Student: How does a nanobody grip a surface where greasy side chains lie among lysines? It has to cover the nonpolar parts without stranding the charges. The target is from bacterial PolC-type DNA polymerase III.

Target sequence: MAVYIVFDVETPNRSNDRMSAIGISAIKDNKIVANYFSFVDPETHFDYFNTKLTGIDADKVKGAPNFAELWKKIEPIMSKGILVAHNAVFDMNVLRACLRDYGISWKPTAKYLCTVRIGRRVLPDMKHNLNVMCDHYGIALDHHQADSDSHACAEILLRYIESGIDVREYVKEYKL

Starting nanobody: EVQLVESGGGLVQAGGSLRLSCVASGITIDDDPMAWYRQPPGNERDWVATIWDDVTFYADSVKGRFTVSRDNAKNTLYLQMNSLEPEDTATYYCWDASSSIWGQGTLVTVSS

The two are predicted to dock like this:
């Protein structure tokens, strides 16, 4: 069966080119087999709006790895399967910017899925923001920036699969 | 016959440490995910930790206190549990993702 690597990033400012946290939920054999969370030192400024939205400020990331340090730890899991995010182009853009800013060579393209894009095609008569999708499927959401959003996104993907949707048909390539 | 056998549970005082072992037979432990779960008395089974290749993952409630590892030569998964608290009291189960096999569990009781 396919491996899905569901992730969610938080950003310190509106440039959307660095991350202040990452959550990862890995799916193998239609089961969530692992969850991961880390704060990330974005090595750049924090906007008030982003801090208010995410609850993450410069003090919370003190002692956290920067992206280059973190990547050494998470690259093995990020390479195991198809990447997945809720509104995925946002998270993929942030990931690509971090890889480029820190001079990291990974791979030329990555396969990815967007749980919003699938939802718009298979549930066209509703909104697809994370809260609404979780309410629709009865998924508990402890909505804070850490690990809860990647786990919720993983649960949404599993609900698509359980309902008979062939999510593999929605895979796209992203140029890194 | 595929089996996972946990051992190392017991009674320990709060603040203490235990190391759990899970010996696999009938399969070779490989790079696929293996995990520890726990079931507190009267509750559902909760995920504790996963190892996949050399990458480790932990539930927030145990992060910094527990360490999962495996020794492929001994076909054994380990859970080192430090700074134990009464809330860690549970039956601990080993799980292999590729076979979907559970062990029979080992009881850990943490007294105050």
């Amino acid at each position: 069966m396919a491996v899905y690597i569901v992730f969610d990033v938080e950003t310190p400012n509106r440039s959307n080119d660095r991350m202040s946290a990452i959550g990862i939920s890995a799916i193998k054999d239609n089961k969530i087999v692992a969850n991961y969370f880390s704060f990330v030192d974005p090595e750049t400024h924090f906007d008030y709006f982003n801090t208010k939205l995410t609850g993450i400020d410069a003090d919370k990331v003190k002692g956290a790895p920067n992206f280059a340090e973190l990547w050494k730890k998470i690259e093995p899991i990020m390479s195991k399967g198809i990447l997945v995010a809720h509104n995925a182009v946002f998270d993929m853009n942030v990931l690509r910017a971090c890889l480029r800013d820190y001079g990291i060579s990974w791979k030329p393209t990555a396969k990815y899925l967007c749980t919003v894009r699938i939802g718009r095609r298979v549930l066209p008569d509703m909104k697809h923001n994370l809260n609404v999708m979780c309410d629709h499927y009865g998924i508990a959401l402890d909505h804070h920036q850490a690990d809860s959003d990647s786990h919720a996104c993983a649960e949404i993907l599993l609900r698509y699969i359980e309902s008979g949707i062939d999510v593999r048909e929605y895979v796209k390539e992203y140029k890194l | 016959e595929v089996q996972l056998v946990e051992s190392g549970g017991g009674l320990v005082q709060a603040g203490g440490s235990l190391r759990l072992s899970c010996v696999a037979s009938g399969i070779t432990i490989d790079d696929d995910p293996m995990a520890w779960y726990r079931q507190p008395p009267g509750n559902e089974r909760d995920w504790v930790a996963t190892i996949w290749d050399d990458v480790t993952f932990y539930a927030d409630s145990v992060k910094g206190r527990f360490t999962v590892s495996r020794d492929n030569a001994k076909n054994t998964l380990y859970l080192q549990m430090n700074s134990l608290e009464p809330e860690d009291t549970a039956t601990y189960y080993c799980w292999d993702a590729s076979s979907s096999i559970w062990g029979q569990g080992t009881l850990v009781t943490v007294s105050s």

Tutor: Nothing here has been assayed, so all structures and binding effects are model predictions. Numbering runs sequentially along each chain, without an antibody scheme. At the start, the binder's CDR2 lays Trp52 and Phe57 across target strands and a helix, while its Asp32 and Asp53 pair with target Lys28 and Lys80, respectively. Each variant is compared with its parent, the best design so far.

Student: What does Pro33Asn + Phe57Ser + Tyr58Phe do?

Tutor: It is predicted to be very harmful. In the parent, CDR1's Pro33 rests on target Lys28 and Val33, binder Phe57 covers target Ala34, Asn35, Tyr36 and Ile77, and binder Tyr58 has no lasting contact. Serine probably leaves that patch uncovered, but the variant cannot be placed reliably.

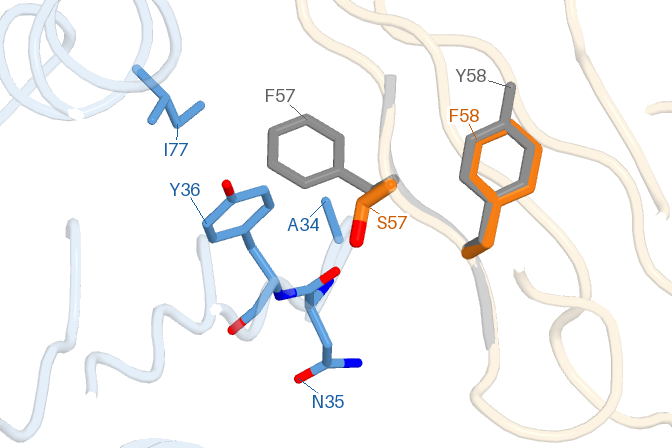
Phe57Ser + Tyr58Phe on the parent's pose near target Tyr36 and Ile77, with old side chains gray, new ones orange and target residues blue. Dashes in these pictures mark polar contacts in a single prediction; the discussion ignores those that don't recur across predictions.

Student: And Trp52Glu + Asp53Leu + Phe57Val?

Tutor: Computed binding drops steeply, and no dependable complex emerges. The parent's Trp52 lies against target Val3, Ala26, Lys28, Val33, Ile77 and Lys80. A carboxylate likely suits that largely nonpolar surface poorly, and leucine cannot keep the salt bridge to Lys80.

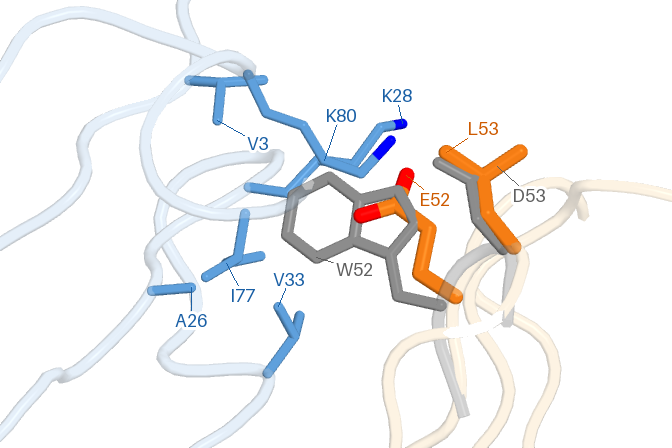
Trp52Glu + Asp53Leu on the parent's pose, beside target Val33, Ile77 and Lys80.

Student: How about Pro33Phe + Phe57Pro + Tyr58Phe + Ser100Val?

Tutor: The calculation strongly disfavors it and leaves its placement uncertain. Valine cannot supply the side-chain hydrogen bond that CDR3's Ser100 offers target Lys31. Proline at binder position 57 removes the aromatic ring and may also distort the backbone.

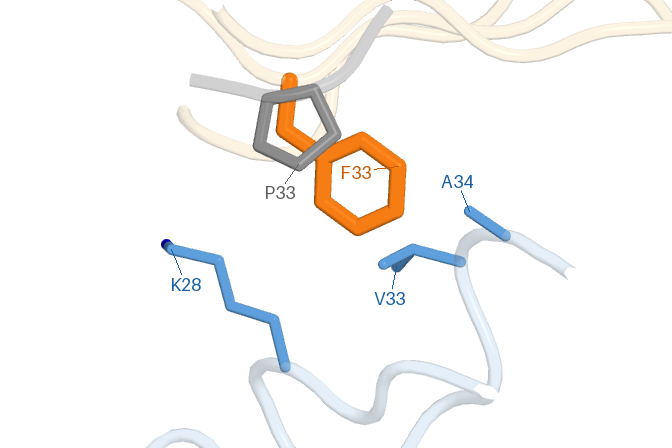
Pro33Phe on the parent's pose, near target Lys28, Val33 and Ala34.

Student: What happens with Trp52Val + Asp53Phe + Ala97Thr + Ser100Arg?

Tutor: Computed binding goes down, with no trustworthy geometry. Binder Ala97 only grazes the target in the parent. Likelier causes are losing the broad indole ring, losing the acid beside target Lys80, or bringing arginine near target Lys31.

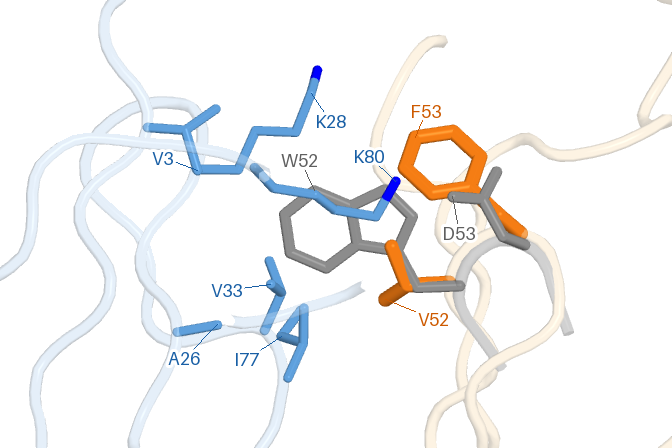
Trp52Val + Asp53Phe on the parent's pose, by target Val33, Ile77 and Lys80.

Student: And Asp53Asn + Phe57Met + Trp95Leu + Ser100Thr?

Tutor: This set is predicted to do great harm. The parent's Trp95, in CDR3, leans on target Lys31 and Val33. Leucine offers less surface there, and asparagine removes the charge facing target Lys80. Either could matter, though the new contacts are unresolved.

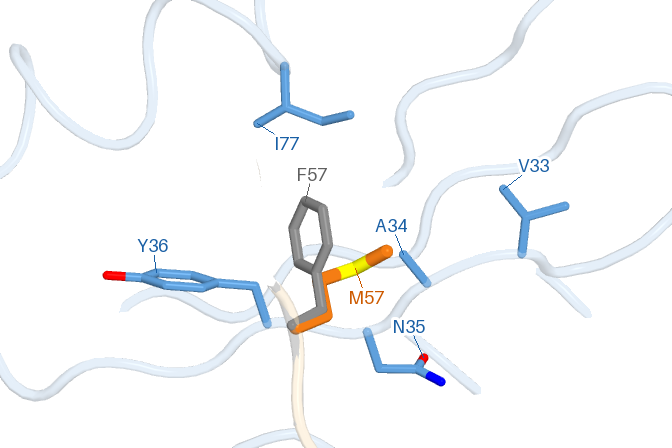
Phe57Met on the parent's pose, near target Ala34, Tyr36 and Ile77.

Student: What of Pro33Trp + Asp53Lys + Phe57Tyr + Ser100Ile?

Tutor: It is heavily disfavored, and no convincing arrangement appears. Lysine would turn attraction to target Lys80 into repulsion, while tryptophan may be too bulky for the spot proline occupies against target Lys28 and Val33.

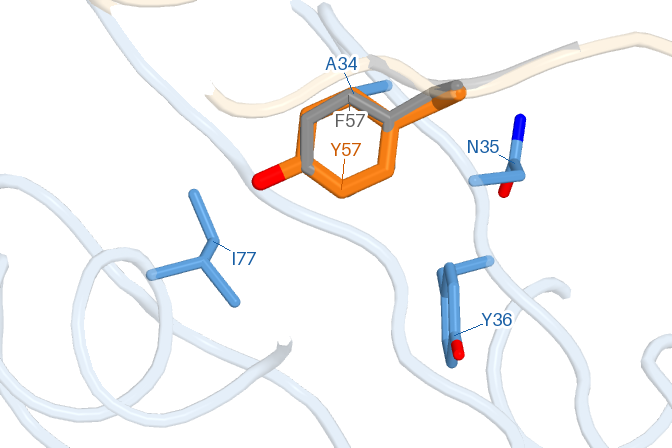
Phe57Tyr on the parent's pose, beside target Asn35, Tyr36 and Ile77.

Student: How does Asp32Trp + Pro33Arg + Thr56Gln + Phe57Ile fare?

Tutor: Computed binding falls sharply. Binder Thr56 has no regular partner to lose, but CDR1 gives up its salt bridge to target Lys28 and puts a positive charge nearby. Repulsion is plausible, although there is no reliable structure to show it.

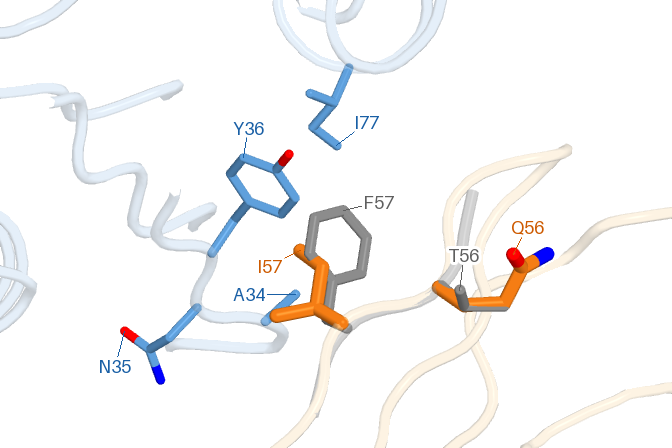
Phe57Ile + Thr56Gln on the parent's pose, near target Tyr36 and Ile77.

Student: And Pro33Val + Phe57Leu + Ser100Asp?

Tutor: The calculation strongly favors it, and it becomes the parent. Binder Val33 keeps proline's contacts with target Lys28 and Val33. Binder Leu57 holds target Tyr36 and Ile77 while releasing Ala34 and Asn35. Binder Asp100 lies against target Lys31 in place of serine's hydrogen bond; their opposite charges may help, though no salt bridge appears.

Elsewhere, binder Trp47, Val55 and Asp60 gain contact with target Tyr36, Lys80 and Phe37, respectively, and Asp60 escapes the like charge of target Asp147. Binder Asp32 loses its salt bridge, and binder Lys63 its hydrogen bond to the backbone of target Phe37. The interface seems to resettle, and no single mutation can take the credit.

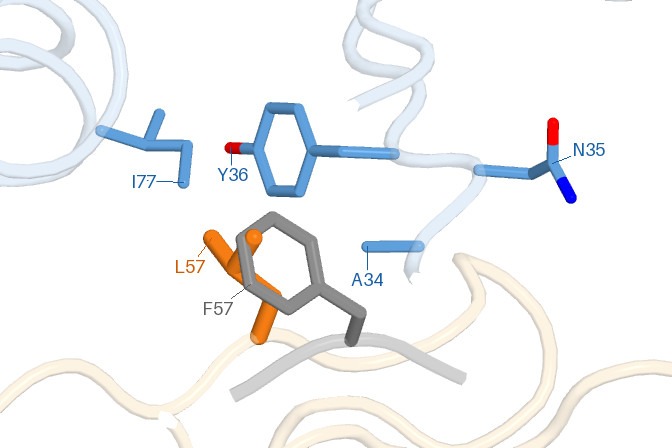
Phe57Leu beside target Ala34, Asn35, Tyr36 and Ile77.

Student: What does Asp53Leu + Leu57Phe + Tyr58Phe + Ala97Ser do?

Tutor: It is predicted to be very harmful, with no clear docking. In the parent, Ala97 has a backbone hydrogen bond with target Lys31, and Tyr58 just brushes target Tyr36. The starting design accommodates phenylalanine at 57, so losing the acid facing target Lys80 may contribute.

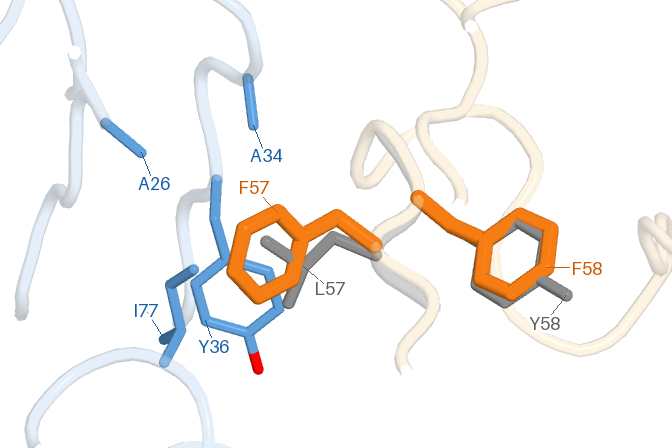
Leu57Phe + Tyr58Phe on the parent's pose, near target Tyr36 and Ile77.

Student: How about Val55Ala + Thr56Ile?

Tutor: Computed binding goes up, and both mutations carry forward. Binder Val55 touches target Pro76 and Lys80, whereas alanine touches Pro76 and Ile77, and binder Asp54 gains a salt bridge to that lysine. Perhaps the smaller side chain makes room for the pairing. Binder Ile56, like the threonine, makes no consistent contact, but an indirect contribution is possible.

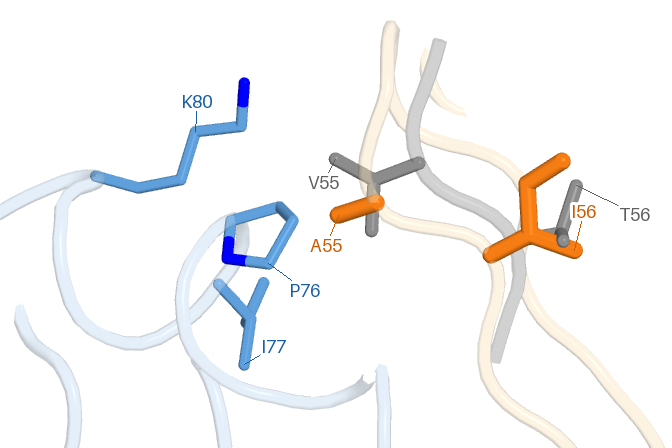
Val55Ala + Thr56Ile with target Pro76, Ile77 and Lys80.

Student: And Thr50Asn + Asp54His + Leu57Val + Asp100Glu?

Tutor: The calculation disfavors this by a wide margin and settles on no firm placement. The parent's Thr50 hydrogen-bonds to the backbone of target Val33 and touches Ala34, a geometry asparagine may not match. Histidine also forfeits an ion pair with target Lys80, and valine may fall short of target Tyr36 and Ile77.

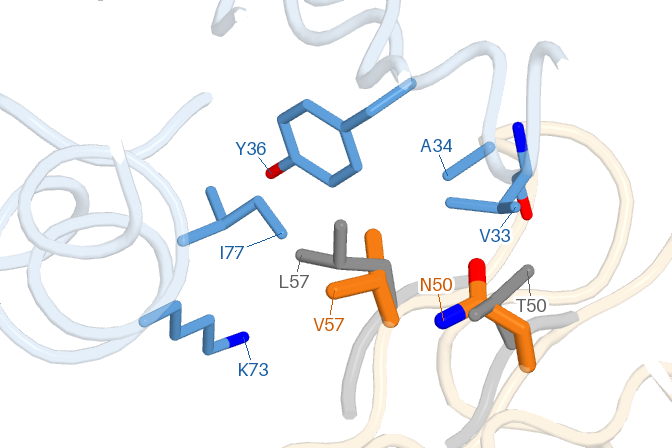
Thr50Asn + Leu57Val on the parent's pose, by target Val33, Ala34, Tyr36 and Ile77.

Student: What happens with Val33Ile + Trp52Tyr + Asp54Met + Asp100Ser?

Tutor: Computed binding plunges, and the new contacts cannot be read with confidence. Tyrosine stays aromatic but may cover target Val3, Val33 and Ile77 less fully than tryptophan. The acids beside target Lys80 and Lys31 disappear too, so shape and charge effects are entangled.

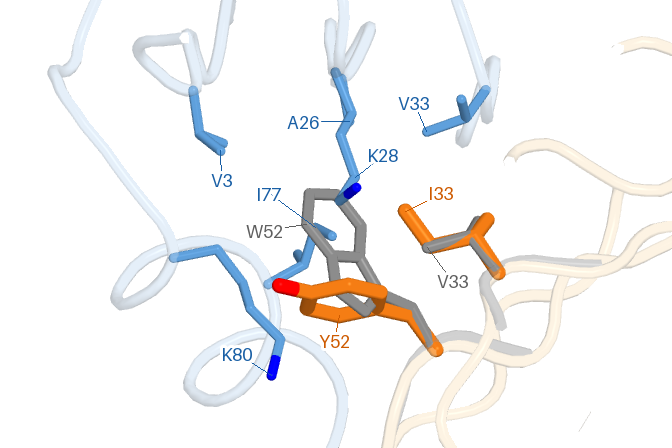
Trp52Tyr + Val33Ile on the parent's pose, near target Lys28, Val33 and Ile77.

Student: What of Trp52Phe + Leu57Arg + Tyr58Phe?

Tutor: A large loss of binding is predicted, without a credible complex. The parent's Trp52 and Leu57 both meet target Ile77. Shrinking one and charging the other probably spoils that shared nonpolar contact, since burying arginine without a partner is costly.

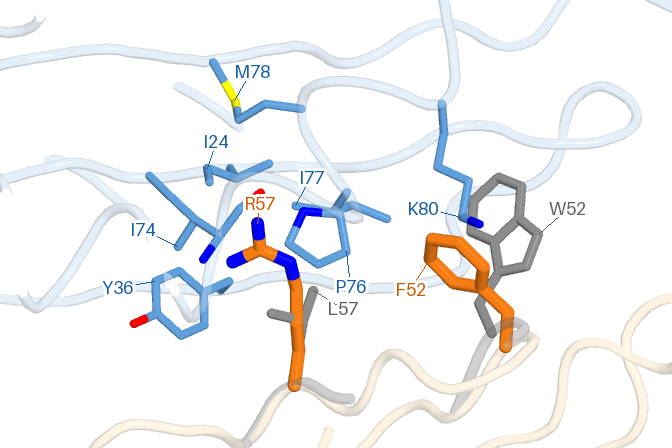
Trp52Phe + Leu57Arg on the parent's pose, beside target Tyr36, Ile77 and Lys80.

Student: And Trp52Val + Asp54Met + Leu57Ile?

Tutor: It is strongly disfavored, and its orientation stays uncertain. All the new side chains are hydrophobic, so greasiness alone seems insufficient. Valine lacks tryptophan's reach, methionine cannot form a salt bridge with target Lys80, and isoleucine presents a different shape to target Tyr36 and Ile77.

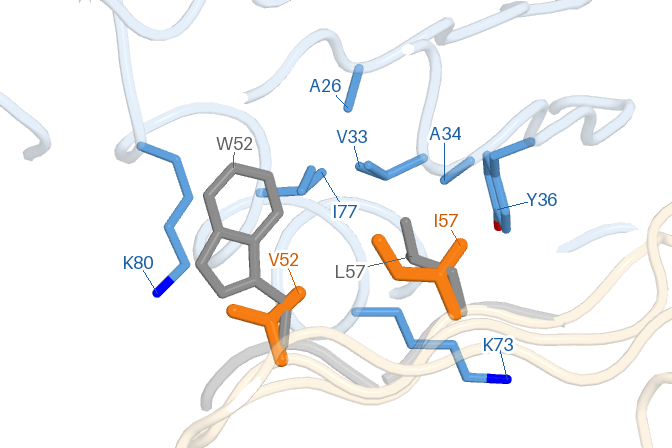
Trp52Val + Leu57Ile on the parent's pose, near target Val33, Tyr36 and Ile77.

Student: How does Thr28Asp + Asp30Ser + Asp53Glu + Ser98Asp fare?

Tutor: It is predicted to be helpful and becomes the parent. Where binder Ser98 has no stable partner, Asp98 forms a salt bridge with target Lys28, despite sitting near target Asp29. Binder Glu53 preserves the bridge to target Lys80, and CDR1 positions 28 and 30 make no persistent contact before or after. The added ion pair is a plausible explanation, but it is not tested alone.

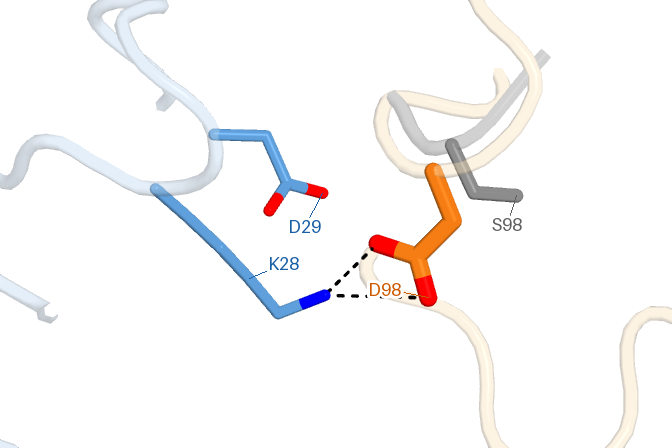
Ser98Asp with target Lys28 and Asp29.

Student: What does Val33Ala + Ala55Val + Ala97Gly + Asp98Ser do?

Tutor: Computed binding goes far down. Binder Ala33 still touches target Val33 but no longer reaches Lys28, and binder Ser98 loses the salt bridge to that same lysine. Binder Gly97 merely skims target Lys31, giving up alanine's backbone hydrogen bond and its contact with target Val33. Binder Val55 keeps target Pro76 and Ile77 and adds Lys80, which apparently does not compensate.

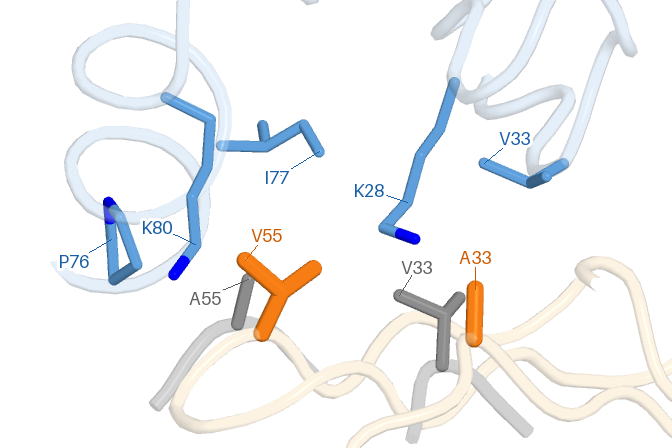
Ala55Val + Val33Ala with target Lys28, Val33, Pro76, Ile77 and Lys80.

Student: Which design comes out best overall?

Tutor: The one carrying Thr28Asp + Asp30Ser + Pro33Val + Asp53Glu + Val55Ala + Thr56Ile + Phe57Leu + Ser98Asp + Ser100Asp. The calculation greatly favors it over the start and models its interface confidently.

Its sequence: EVQLVESGGGLVQAGGSLRLSCVASGIDISDDVMAWYRQPPGNERDWVATIWEDAILYADSVKGRFTVSRDNAKNTLYLQMNSLEPEDTATYYCWDADSDIWGQGTLVTVSS

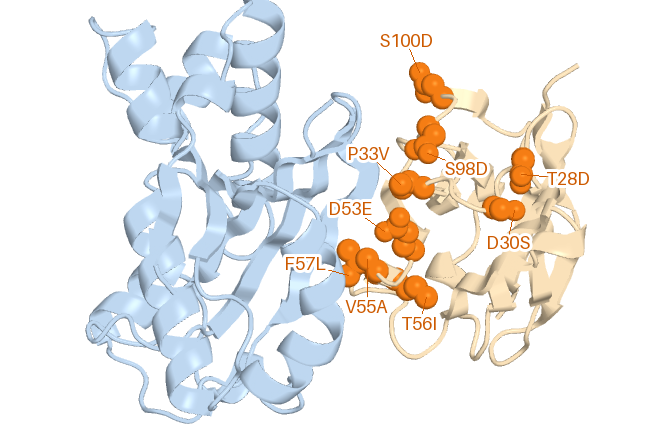
The whole final complex, with the target pale blue, the binder pale orange and side chains that differ from the start as orange spheres.

Student: So what does this target want from a binder?

Tutor: The predictions favor a closely fitted nonpolar center bordered by acids. Binder Trp52 spans target Val3, Val33 and Ile77, supported by compact side chains: valine at 33 against target Lys28 and Val33, alanine at 55 against Pro76 and Ile77, and leucine at 57 against Tyr36 and Ile77. Binder Trp47 and Trp95 extend the cover along the target's strands, while binder Thr50, Lys63 and Ala97 supply hydrogen bonds. Around the edge, binder Glu53 and Asp54 pair with target Lys80, binder Asp98 pairs with target Lys28, and binder Asp100 rests against target Lys31.

The calculation disfavors the variants that replace binder Trp52 or Trp95, remove the acid at 53 or 54, bring positive charge toward the lysines, or put bulky residues at 33. Those mutations all come in groups, so they are patterns to avoid, with each individual cost still uncertain.